Nanobody design against an archaeal dihydropteroate synthase

The binder covers a surface of dihydropteroate synthase, an enzyme of folate synthesis, where several strands meet the surrounding loops and helices. The surface mixes hydrophobic side chains with polar and charged ones. All structures and effects on binding described here come from computation, not experiment.

Target sequence: MLVISERINGLFAAVGRAIDARDEKFIQQHAVQQMECGAQALDLNVGPGRDDGPAAMEWLVRTVQEVSDLPLCIDTPGIKTMTAGVKACRNKLIINSTTAEINKMQALFPLAREHDADVICLTMDERGVPNDSESRAEMAMLMMTTAMEHEIMPDRLLLDPLVMPIKAAQDQAMKVIKAMQLFQTLNDPAPRTVVGLSNVSNGAKERSILNRTFLAMLMGAGLGAAIVDVQDAELMAIIKAGELLKAEKLYCDDFLRA

Starting nanobody sequence: QVQLVESGGGLVRPGGSLRLSCAASGSIADIDLLGWYRQAPGKQRELVARITKSGYTQYADSVKGRFTISRDNAKNAVYLQMNSLKPEDTAVYYCNAVLITTTLIDYWGQGTQVTVSS

Here is the predicted structure of the unmutated complex.
């Protein structure tokens, strides 16, 4: 499973302050820490509500790639901010994200093609997030077929069923799992799947147990990638155990120490 | 950071009307989903109505035709017009705002009580 660090995000107060101050040393130490915790890619988000989004993203990408060769996941809803991050990046790219909105796909798929980027596709459009698994799968099919029209093959896509907070929408967790299983039927080979795991526990008191439990359920359903808190050592241990139970790695008694 | 404050709740007879307001402390123009949820004692919180950034609306089946959601970006406000109220509409009503990315950000108000009773 591809493990993407969530921690380089301006929503976290210390990271937001470091971006404001252009504090290279803090960001670079933080990036190295995420790699040491087992991150296989780094999600980069400058945080919401910035007037300087493109400049901040360009700076953040350049700063991180000086100390990391990992794939960079450029995380913004803004086309200008995305373009700035993508153009600054020399590492392998993941665009985070497009939606099924036609204007957004028409802007982002050519950008992905030009820069040889993978693309996260959120199963939503201008009507919002679907309430059921089948509507999520219909949007996933639309995004996959639209990507192919732009010469982006399905193996470059990561389909995101949109994990919703349990506090706001308790019925959605199992519908997300069902949607992921439907996504696996859309093509052979199927596109990979991705989630922002921590969404499930937004506003909840017991965040860690909810995140860890839902990750195990998602891995059993065939999850291919996750944006997670790699600083949660128990979560990382669950990922390692899950890979053994799925026969993706050979068992040994020291598997947590590898 | 966006703070949300609801107002307009209260006691109303069956068949009556109420208008809920939700004031945001900052701009709502870029908020992807704005909505109203409700929670009756002993029940799960449920979606009542939501409106997207593009103006698309969604309603719970139990309120279709009776409730209307609207947003006013200039006033940073979200409204719920509730007509033909029923005792089953009795609940705490919460305003909600969501920024949708893979790392979803949501904001909640403190709630306002709506009681529909003879």
């Amino acid at each position: 499973m591809l493990v993407i660090s969530e921690r380089i995000n301006g929503l976290f107060a210390a990271v937001g302050r470091a971006i404001d101050a252009r504090d290279e040393k803090f960001i670079q130490q933080h990036a190295v820490q995420q790699m040491e915790c087992g991150a296989q890619a780094l999600d980069l988000n400058v945080g919401p509500g910035r007037d300087d989004g493109p400049a901040a993203m360009e700076w953040l990408v350049r700063t991180v790639q000086e100390v990391s060769d990992l794939p960079l996941c450029i995380d913004t809803p803004g086309i200008k901010t995305m373009t700035a991050g993508v153009k600054a990046c020399r590492n392998k790219l993941i665009i985070n994200s497009t939606t099924a909105e036609i204007n957004k796909m028409q802007a982002l798929f050519p950008l992905a093609r030009e820069h040889d980027a993978d693309v996260i596709c959120l199963t939503m459009d201008e009507r919002g997030v679907p309430n059921d698994s089948e509507s999520r799968a219909e949007m996933a099919m639309l995004m996959m077929t639209t990507a192919m029209e732009h010469e982006i093959m399905p193996d470059r896509l990561l389909l995101d069923p949109l994990v919703m907070p349990i506090k706001a929408a308790q019925d959605q967790a199992m519908k997300v799992i069902k949607a992921m299983q439907l996504f696996q039927t859309l093509n052979d080979p199927a596109p990979r799947t991705v989630v922002g795991l921590s969404n499930v526990s937004n506003g909840a008191k017991e965040r860690s147990i909810l995140n860890r439990t839902f990750l195990a359920m998602l891995m059993g359903a065939g999850l291919g990638a996750a944006i997670v808190d790699v600083q949660d050592a128990e979560l990382m241990a669950i990922i390692k155990a899950g890979e053994l139970l799925k026969a993706e790695k050979l068992y040994c008694d020291d598997f947590l120490r590898a | 950071q966006v703070q949300l404050v609801e107002s307009g709740g209260g006691l109303v007879r069956p068949g009556g009307s109420l208008r809920l307001s939700c004031a945001a402390s900052g701009s709502i123009a870029d908020i992807d989903l704005l909505g109203w949820y409700r929670q009756a004692p002993g029940k799960q919180r449920e979606l009542v109505a939501r409106i997207t950034k593009s103006g698309y609306t969604q309603y719970a089946d139990s309120v279709k035709g009776r409730f209307t959601i609207s947003r006013d970006n200039a006033k940073n406000a979200v409204y719920l017009q509730m007509n033909s109220l029923k005792p089953e509409d009795t609940a705490v009503y919460y305003c909600n705002a969501v920024l949708i990315t893979t790392t979803l950000i949501d904001y909640w108000g403190q709630g306002t009580q709506v009681t529909v009773s003879s």

Numbering runs sequentially along each chain rather than following an antibody scheme. At the start, the binder's CDR3 reaches strand residues N96 and I227 of the target and touches its L11, P48, M124, M164, N199 and N202. CDR2 lies against target E126 and R127, while framework residues Y37 and W108 rest on target A168. Each trial modifies the current lead, initially the starting nanobody, and is compared with it.

Trial 1. The mutation is T to R at position 102 in CDR3. The threonine hydrogen bonds to target N96, packs against N96 and I227, and bonds through its backbone to N199. Arginine leaves the binder with much weaker predicted binding and is dropped. No reliable pose emerges, probably because a long, charged side chain cannot fit where threonine meets the target's strands.

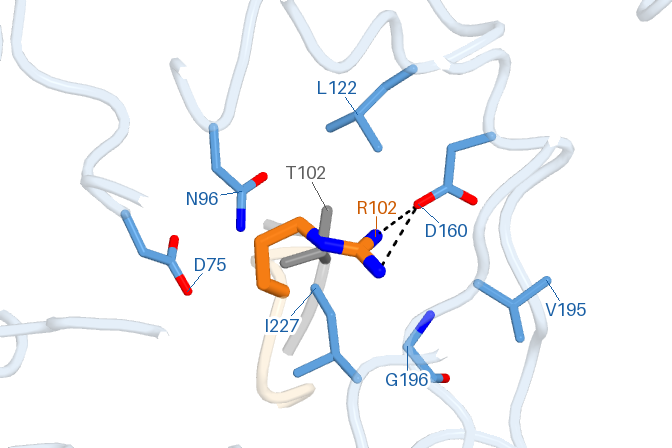
T to R at binder position 102 near target N96 and I227, with the old side chain gray, the new one orange and target residues blue. Throughout, dashed lines are the polar contacts of just the one model drawn; the text goes by what most predictions agree on, which may be fewer bonds.

Trial 2. The mutation is T to L at position 52 in CDR2, where threonine hydrogen bonds to the backbone of target E126 and packs against R127. With leucine, predicted binding comes out far weaker, and the current lead stays. The binder shifts, and L52 only grazes target V129. New backbone contacts form elsewhere, but binder Y56 loses target E126 and R127, and binder I100 trades M124 for V129. The small hydroxyl-bearing side chain seems to hold CDR2 in register.

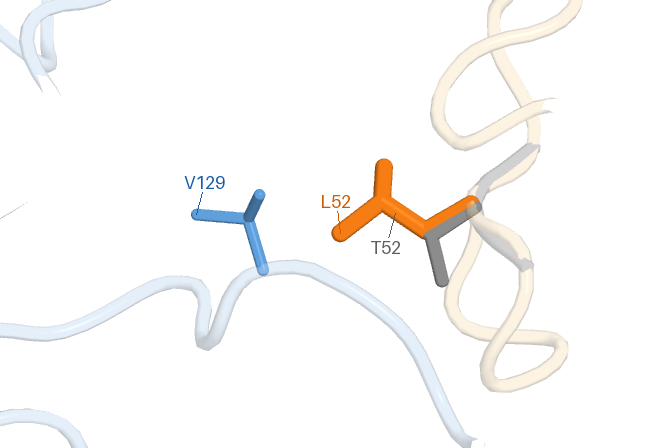
T to L at binder position 52 near target V129, with the old binder laid onto the new pose.

Trial 3. The binder is changed by Y to E at position 56, a CDR2 site that packs against target E126 and R127. What follows is a predicted impairment, so tyrosine stays. Glutamate still touches R127, and binder S54 picks up E126, but binder L104 loses its hydrogen bond to target N202 and W108 leaves A168. An acid may suit the arginine, yet it offers less packing surface than a ring.

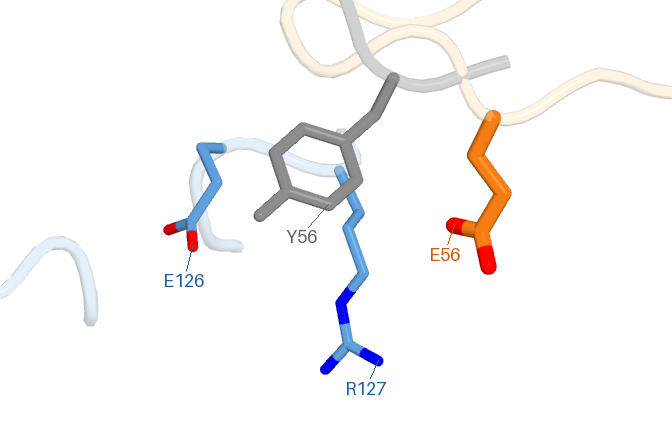
Y to E at binder position 56, with target E126 and R127.

Trial 4. The mutation is I to K at position 100 in CDR3, where isoleucine packs against target M124. Once lysine is introduced, the binder is predicted to be far weaker, and the mutation is discarded. The complex has no dependable pose. Placing a charge against this hydrophobic patch is the likely cost.

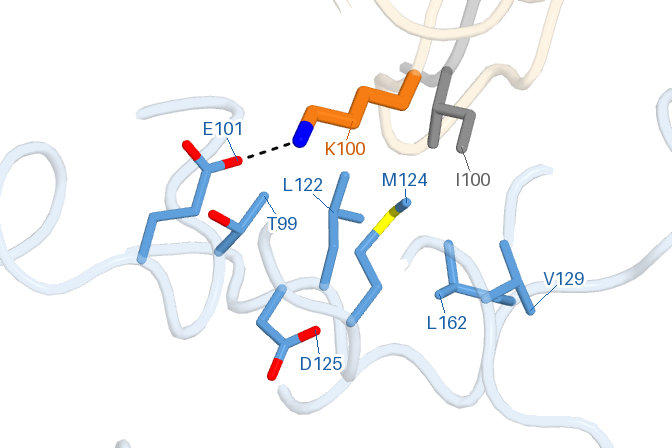
I to K at binder position 100, with target L122, M124, V129 and L162.

Trial 5. The mutation is L to F at position 104 in CDR3. Leucine packs against target M164 and N199, and its backbone hydrogen bonds to N199 and N202. Following the mutation, the complex shows impaired predicted binding, so leucine stays. Phenylalanine keeps these contacts and adds target L162, so the contacts do not explain the loss. The rigid ring may simply fit less comfortably.

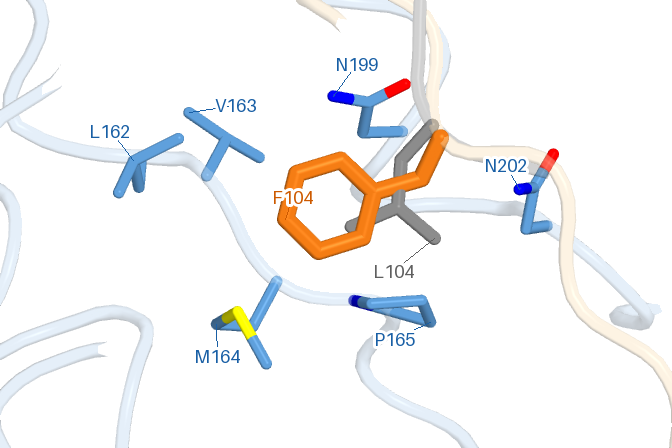
L to F at binder position 104, with target L162, M164, N199 and N202.

Trial 6. The mutation is I to V at position 100, replacing the isoleucine that lies against target M124. The predicted change in binding is an increase, and this variant becomes the current lead. Valine keeps M124 and also packs against target L162. It is still branched and hydrophobic but one carbon smaller, which may let the loop settle closer.

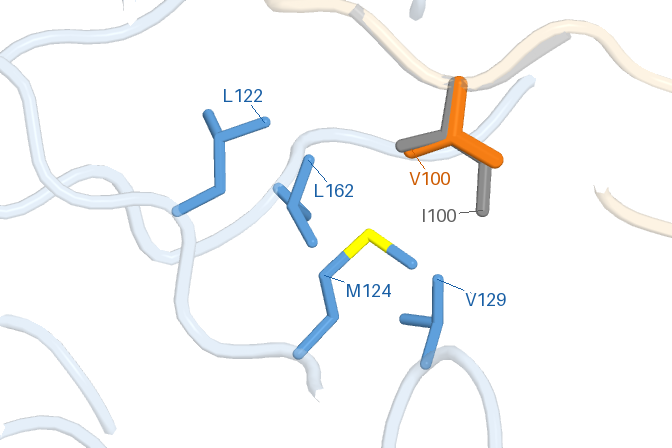
I to V at binder position 100, with target M124, V129 and L162.

Trial 7. The mutation is D to S at position 106 in CDR3, where the current lead's aspartate hydrogen bonds to target N202. Serine leaves a much weaker binder by prediction and is not kept. It hardly reaches N202, while binder L104 loses its own bond to that residue and binder I105 comes off target P48. Aspartate appears to steady this whole stretch of the loop.

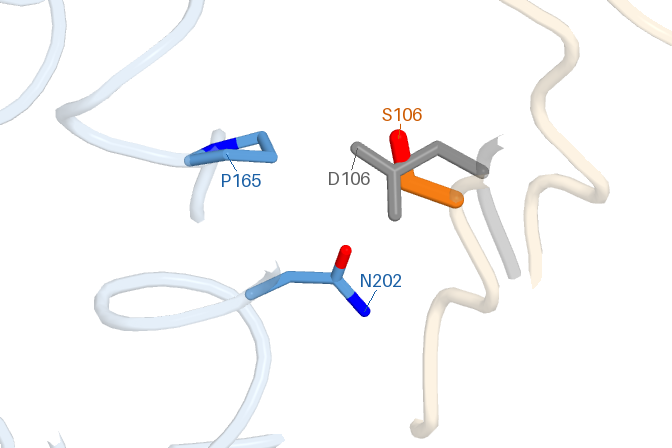
D to S at binder position 106, with target P165 and N202.

Trial 8. The mutation is Y to D at position 56, replacing the ring that rests on target E126 and R127. With aspartate, computed binding comes out far weaker than for the current lead, which stands. No trustworthy pose is found. Aspartate is shorter than glutamate and may bring a negative charge near E126 without retaining any packing on R127.

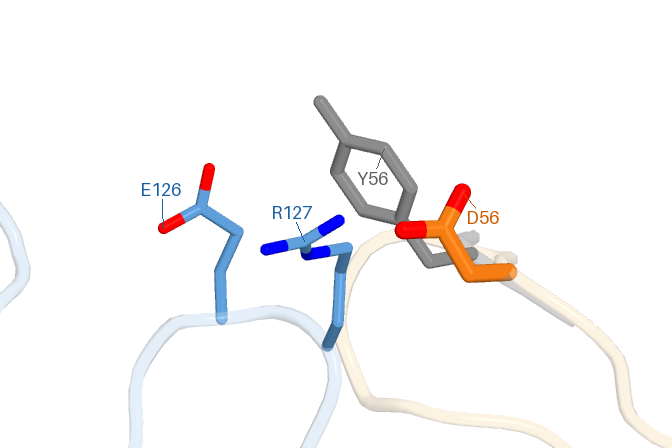
Y to D at binder position 56, with target E126 and R127.

Trial 9. The binder is changed by Y to R at position 56, again at the contact with target E126 and R127. A large predicted impairment follows, and tyrosine is retained. The pose moves, leaving R56 brushing target N131. Binder T52 and R50 lose their bonds to the target backbone at E126 and V129 respectively, and binder Y37 leaves A168. Since acids also fare poorly here, the missing ring is a likelier cause than charge alone.

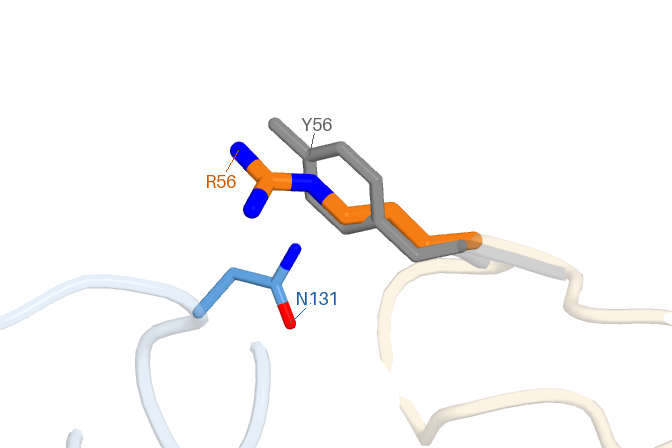
Y to R at binder position 56 near target N131, with the old binder laid onto the new pose.

Trial 10. The mutation is T to A at position 101 in CDR3, where threonine only grazes target D75, L122, L162 and N199. Once alanine is introduced, the binder is predicted to bind more tightly, and it becomes the current lead. Alanine stays in light contact with L122, L162 and N199 but no longer meets D75. With no new contact, the gain may come from relieved crowding.

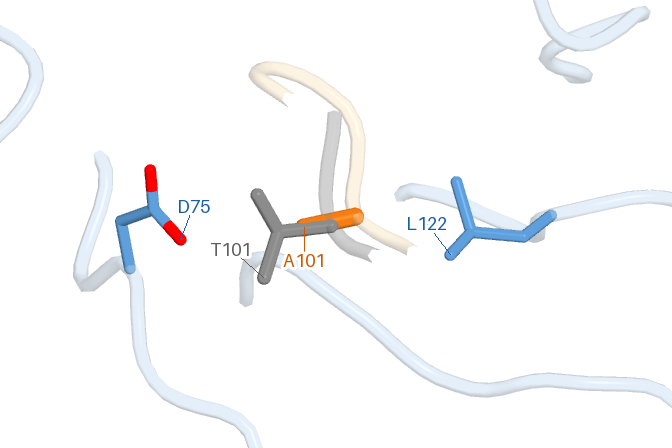
T to A at binder position 101, with target D75 and L122.

Trial 11. The mutation is A to V at position 101, where alanine lightly touches target L122, L162 and N199. Following it, the complex shows severely impaired predicted binding, so alanine stays. Valine packs against target P77, but binder V100 loses target V129 and L162, and binder T102 loses I227. Valine is branched like threonine, and the results with both suggest that there is little room here.

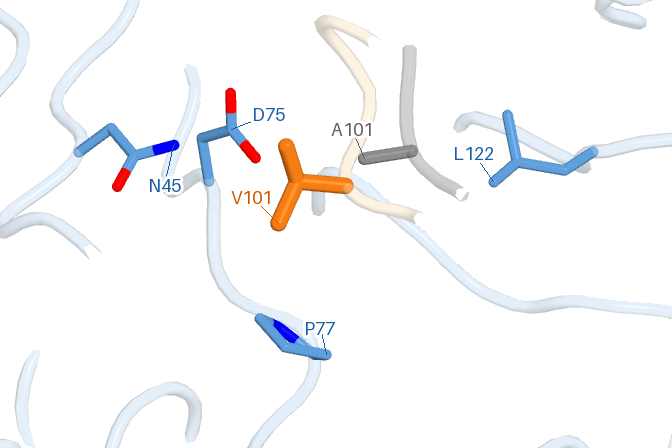
A to V at binder position 101, with target D75, P77 and L122.

Trial 12. The mutations are S to D at position 54, T to V at position 102 and T to I at position 103. In CDR2, S54 grazes target E126. In CDR3, T102 bonds to target N96 and N199 and packs against N96, I120 and I227, while T103 skims N9, N199 and I227. The predicted change in binding is a decrease, and none is kept. Binder D54 sits near the like charge of target E101, V102 loses the N96 hydrogen bond and I120 contact, and I103 packs against target E6 and I227. Repulsion and the lost bond are both plausible costs, but cannot be separated.

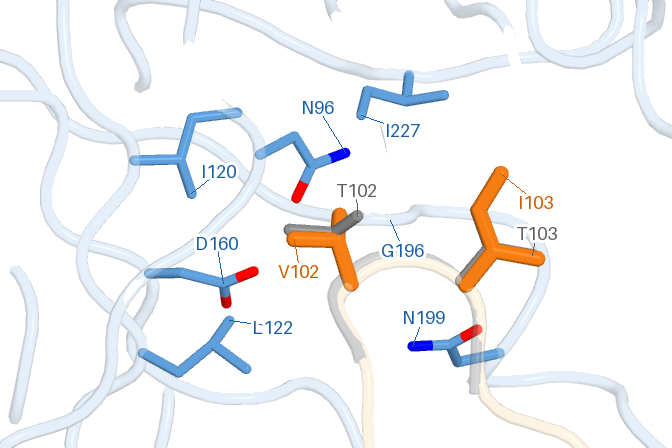
T to V at binder position 102 and T to I at position 103, with target N96, I120, N199 and I227.

Trial 13. The mutation is Y to Q at position 56, where tyrosine covers target E126 and R127. Glutamine leaves the binder with far weaker predicted binding and is dropped. It makes no consistent target contact. A neutral side chain thus fares poorly alongside the charged ones, supporting the inference that the broad aromatic face matters.

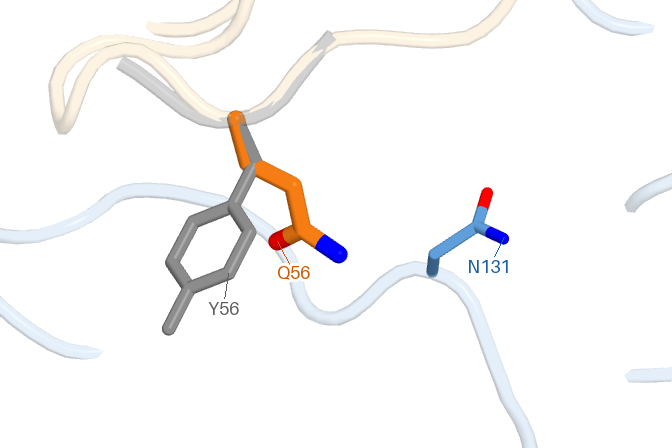
Y to Q at binder position 56 near target N131, with the old binder laid onto the new pose.

Trial 14. The mutations are S to W at position 54, A to P at position 101 and L to Y at position 104. Binder S54 grazes target E126, and A101 grazes L122, L162 and N199. Binder L104 packs against target M164, P165 and N199, with backbone bonds to N199 and N202. With these mutations, predicted binding comes out far weaker, and the current lead stays. No credible pose results. Each adds bulk and proline also constrains the backbone, but none can be singled out.

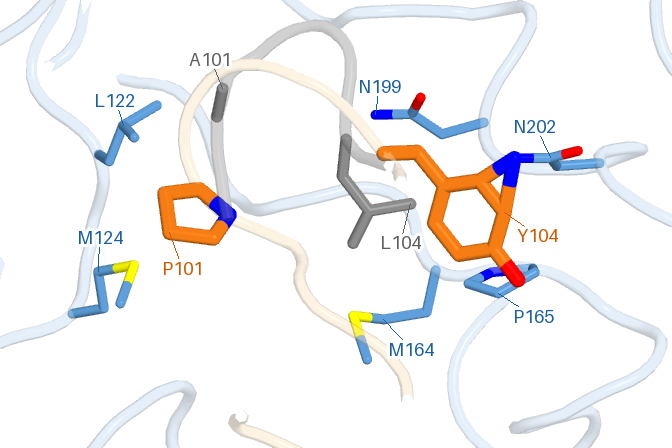
L to Y at binder position 104 and A to P at position 101, with target L122, M164, P165 and N199.

Trial 15. The binder is changed by L to E at position 33 in CDR1 and T to N at position 103 in CDR3. The leucine skims target G128 and V129, and the threonine skims N9, N199 and I227. What follows is a predicted enhancement, and both enter the current lead. Binder E33 hydrogen bonds to the backbone of target V129 and binder N103 to target E6, although V100 loses its packing against L162. Turning glancing contacts into hydrogen bonds probably helps, but each mutation's share is unknown.

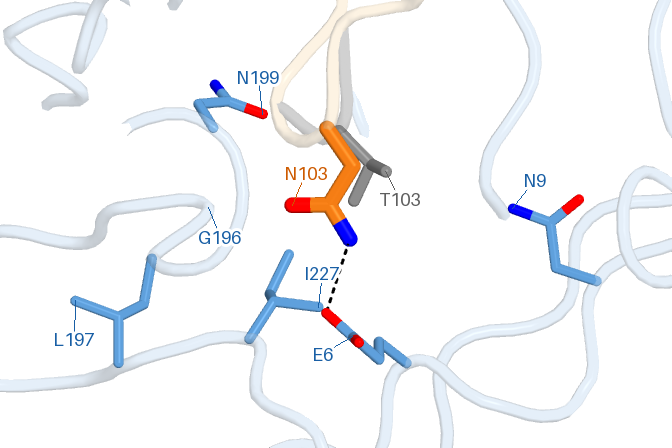
T to N at binder position 103, with target E6, N9, N199 and I227.

Trial 16. The mutations are I to F at position 31 in CDR1, Q to N at position 58 in CDR2 and V to T at position 98 in CDR3. Binder I31 and V98 have no consistent target contact, and Q58 grazes target N131. Once these are introduced, the binder is predicted to be tighter, and all are kept. F31 and T98 likewise make no lasting contact, while N58 brushes target R127. The contacts do not account for the gain, and no single mutation can be credited.

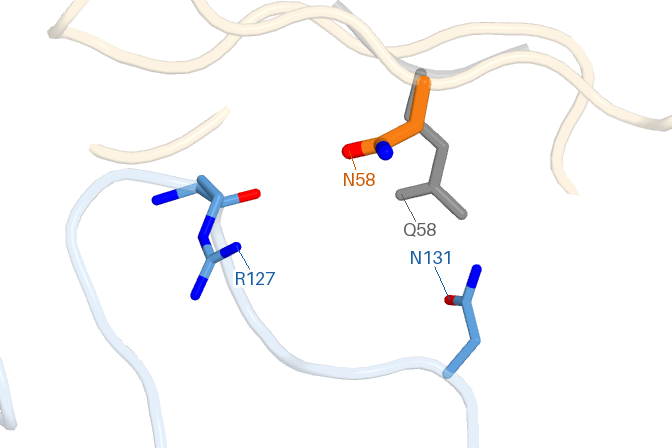
Q to N at binder position 58, with target R127 and N131.

The best design overall is the lead from trial 16, carrying F31, E33, N58, T98, V100, A101 and N103. Its predicted binding is far stronger than that of the starting nanobody, and its interface is modelled with confidence.

Final nanobody sequence: QVQLVESGGGLVRPGGSLRLSCAASGSIADFDELGWYRQAPGKQRELVARITKSGYTNYADSVKGRFTISRDNAKNAVYLQMNSLKPEDTAVYYCNATLVATNLIDYWGQGTQVTVSS

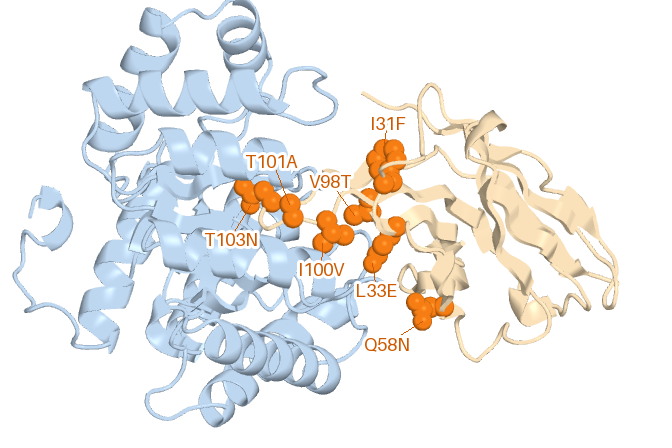
The whole final complex, with the target pale blue, the binder pale orange and side chains that differ from the start as orange spheres.

The predictions favor a CDR3 of compact side chains: valine at binder position 100 against target M124 and V129, alanine at 101, and threonine at 102 bonding to target N96. Binder L104 packs against target M164 and P165, I105 covers L11 and P48, and D106 bonds to N202. Asparagine at binder position 103 is less certain, since it arrives with another mutation and its bond to target E6 is not evident in the final model.

At the target's E126 to V129 loop, the predictions favor hydrogen bonds to the backbone from binder E33, R50 and T52, with the ring of Y56 lying over target E126 and R127. They disfavor leucine at binder position 52, charged or amide replacements at 56, long basic side chains at 100 or 102, branching at 101, an aromatic ring at 104, and shortening the aspartate at 106 to serine.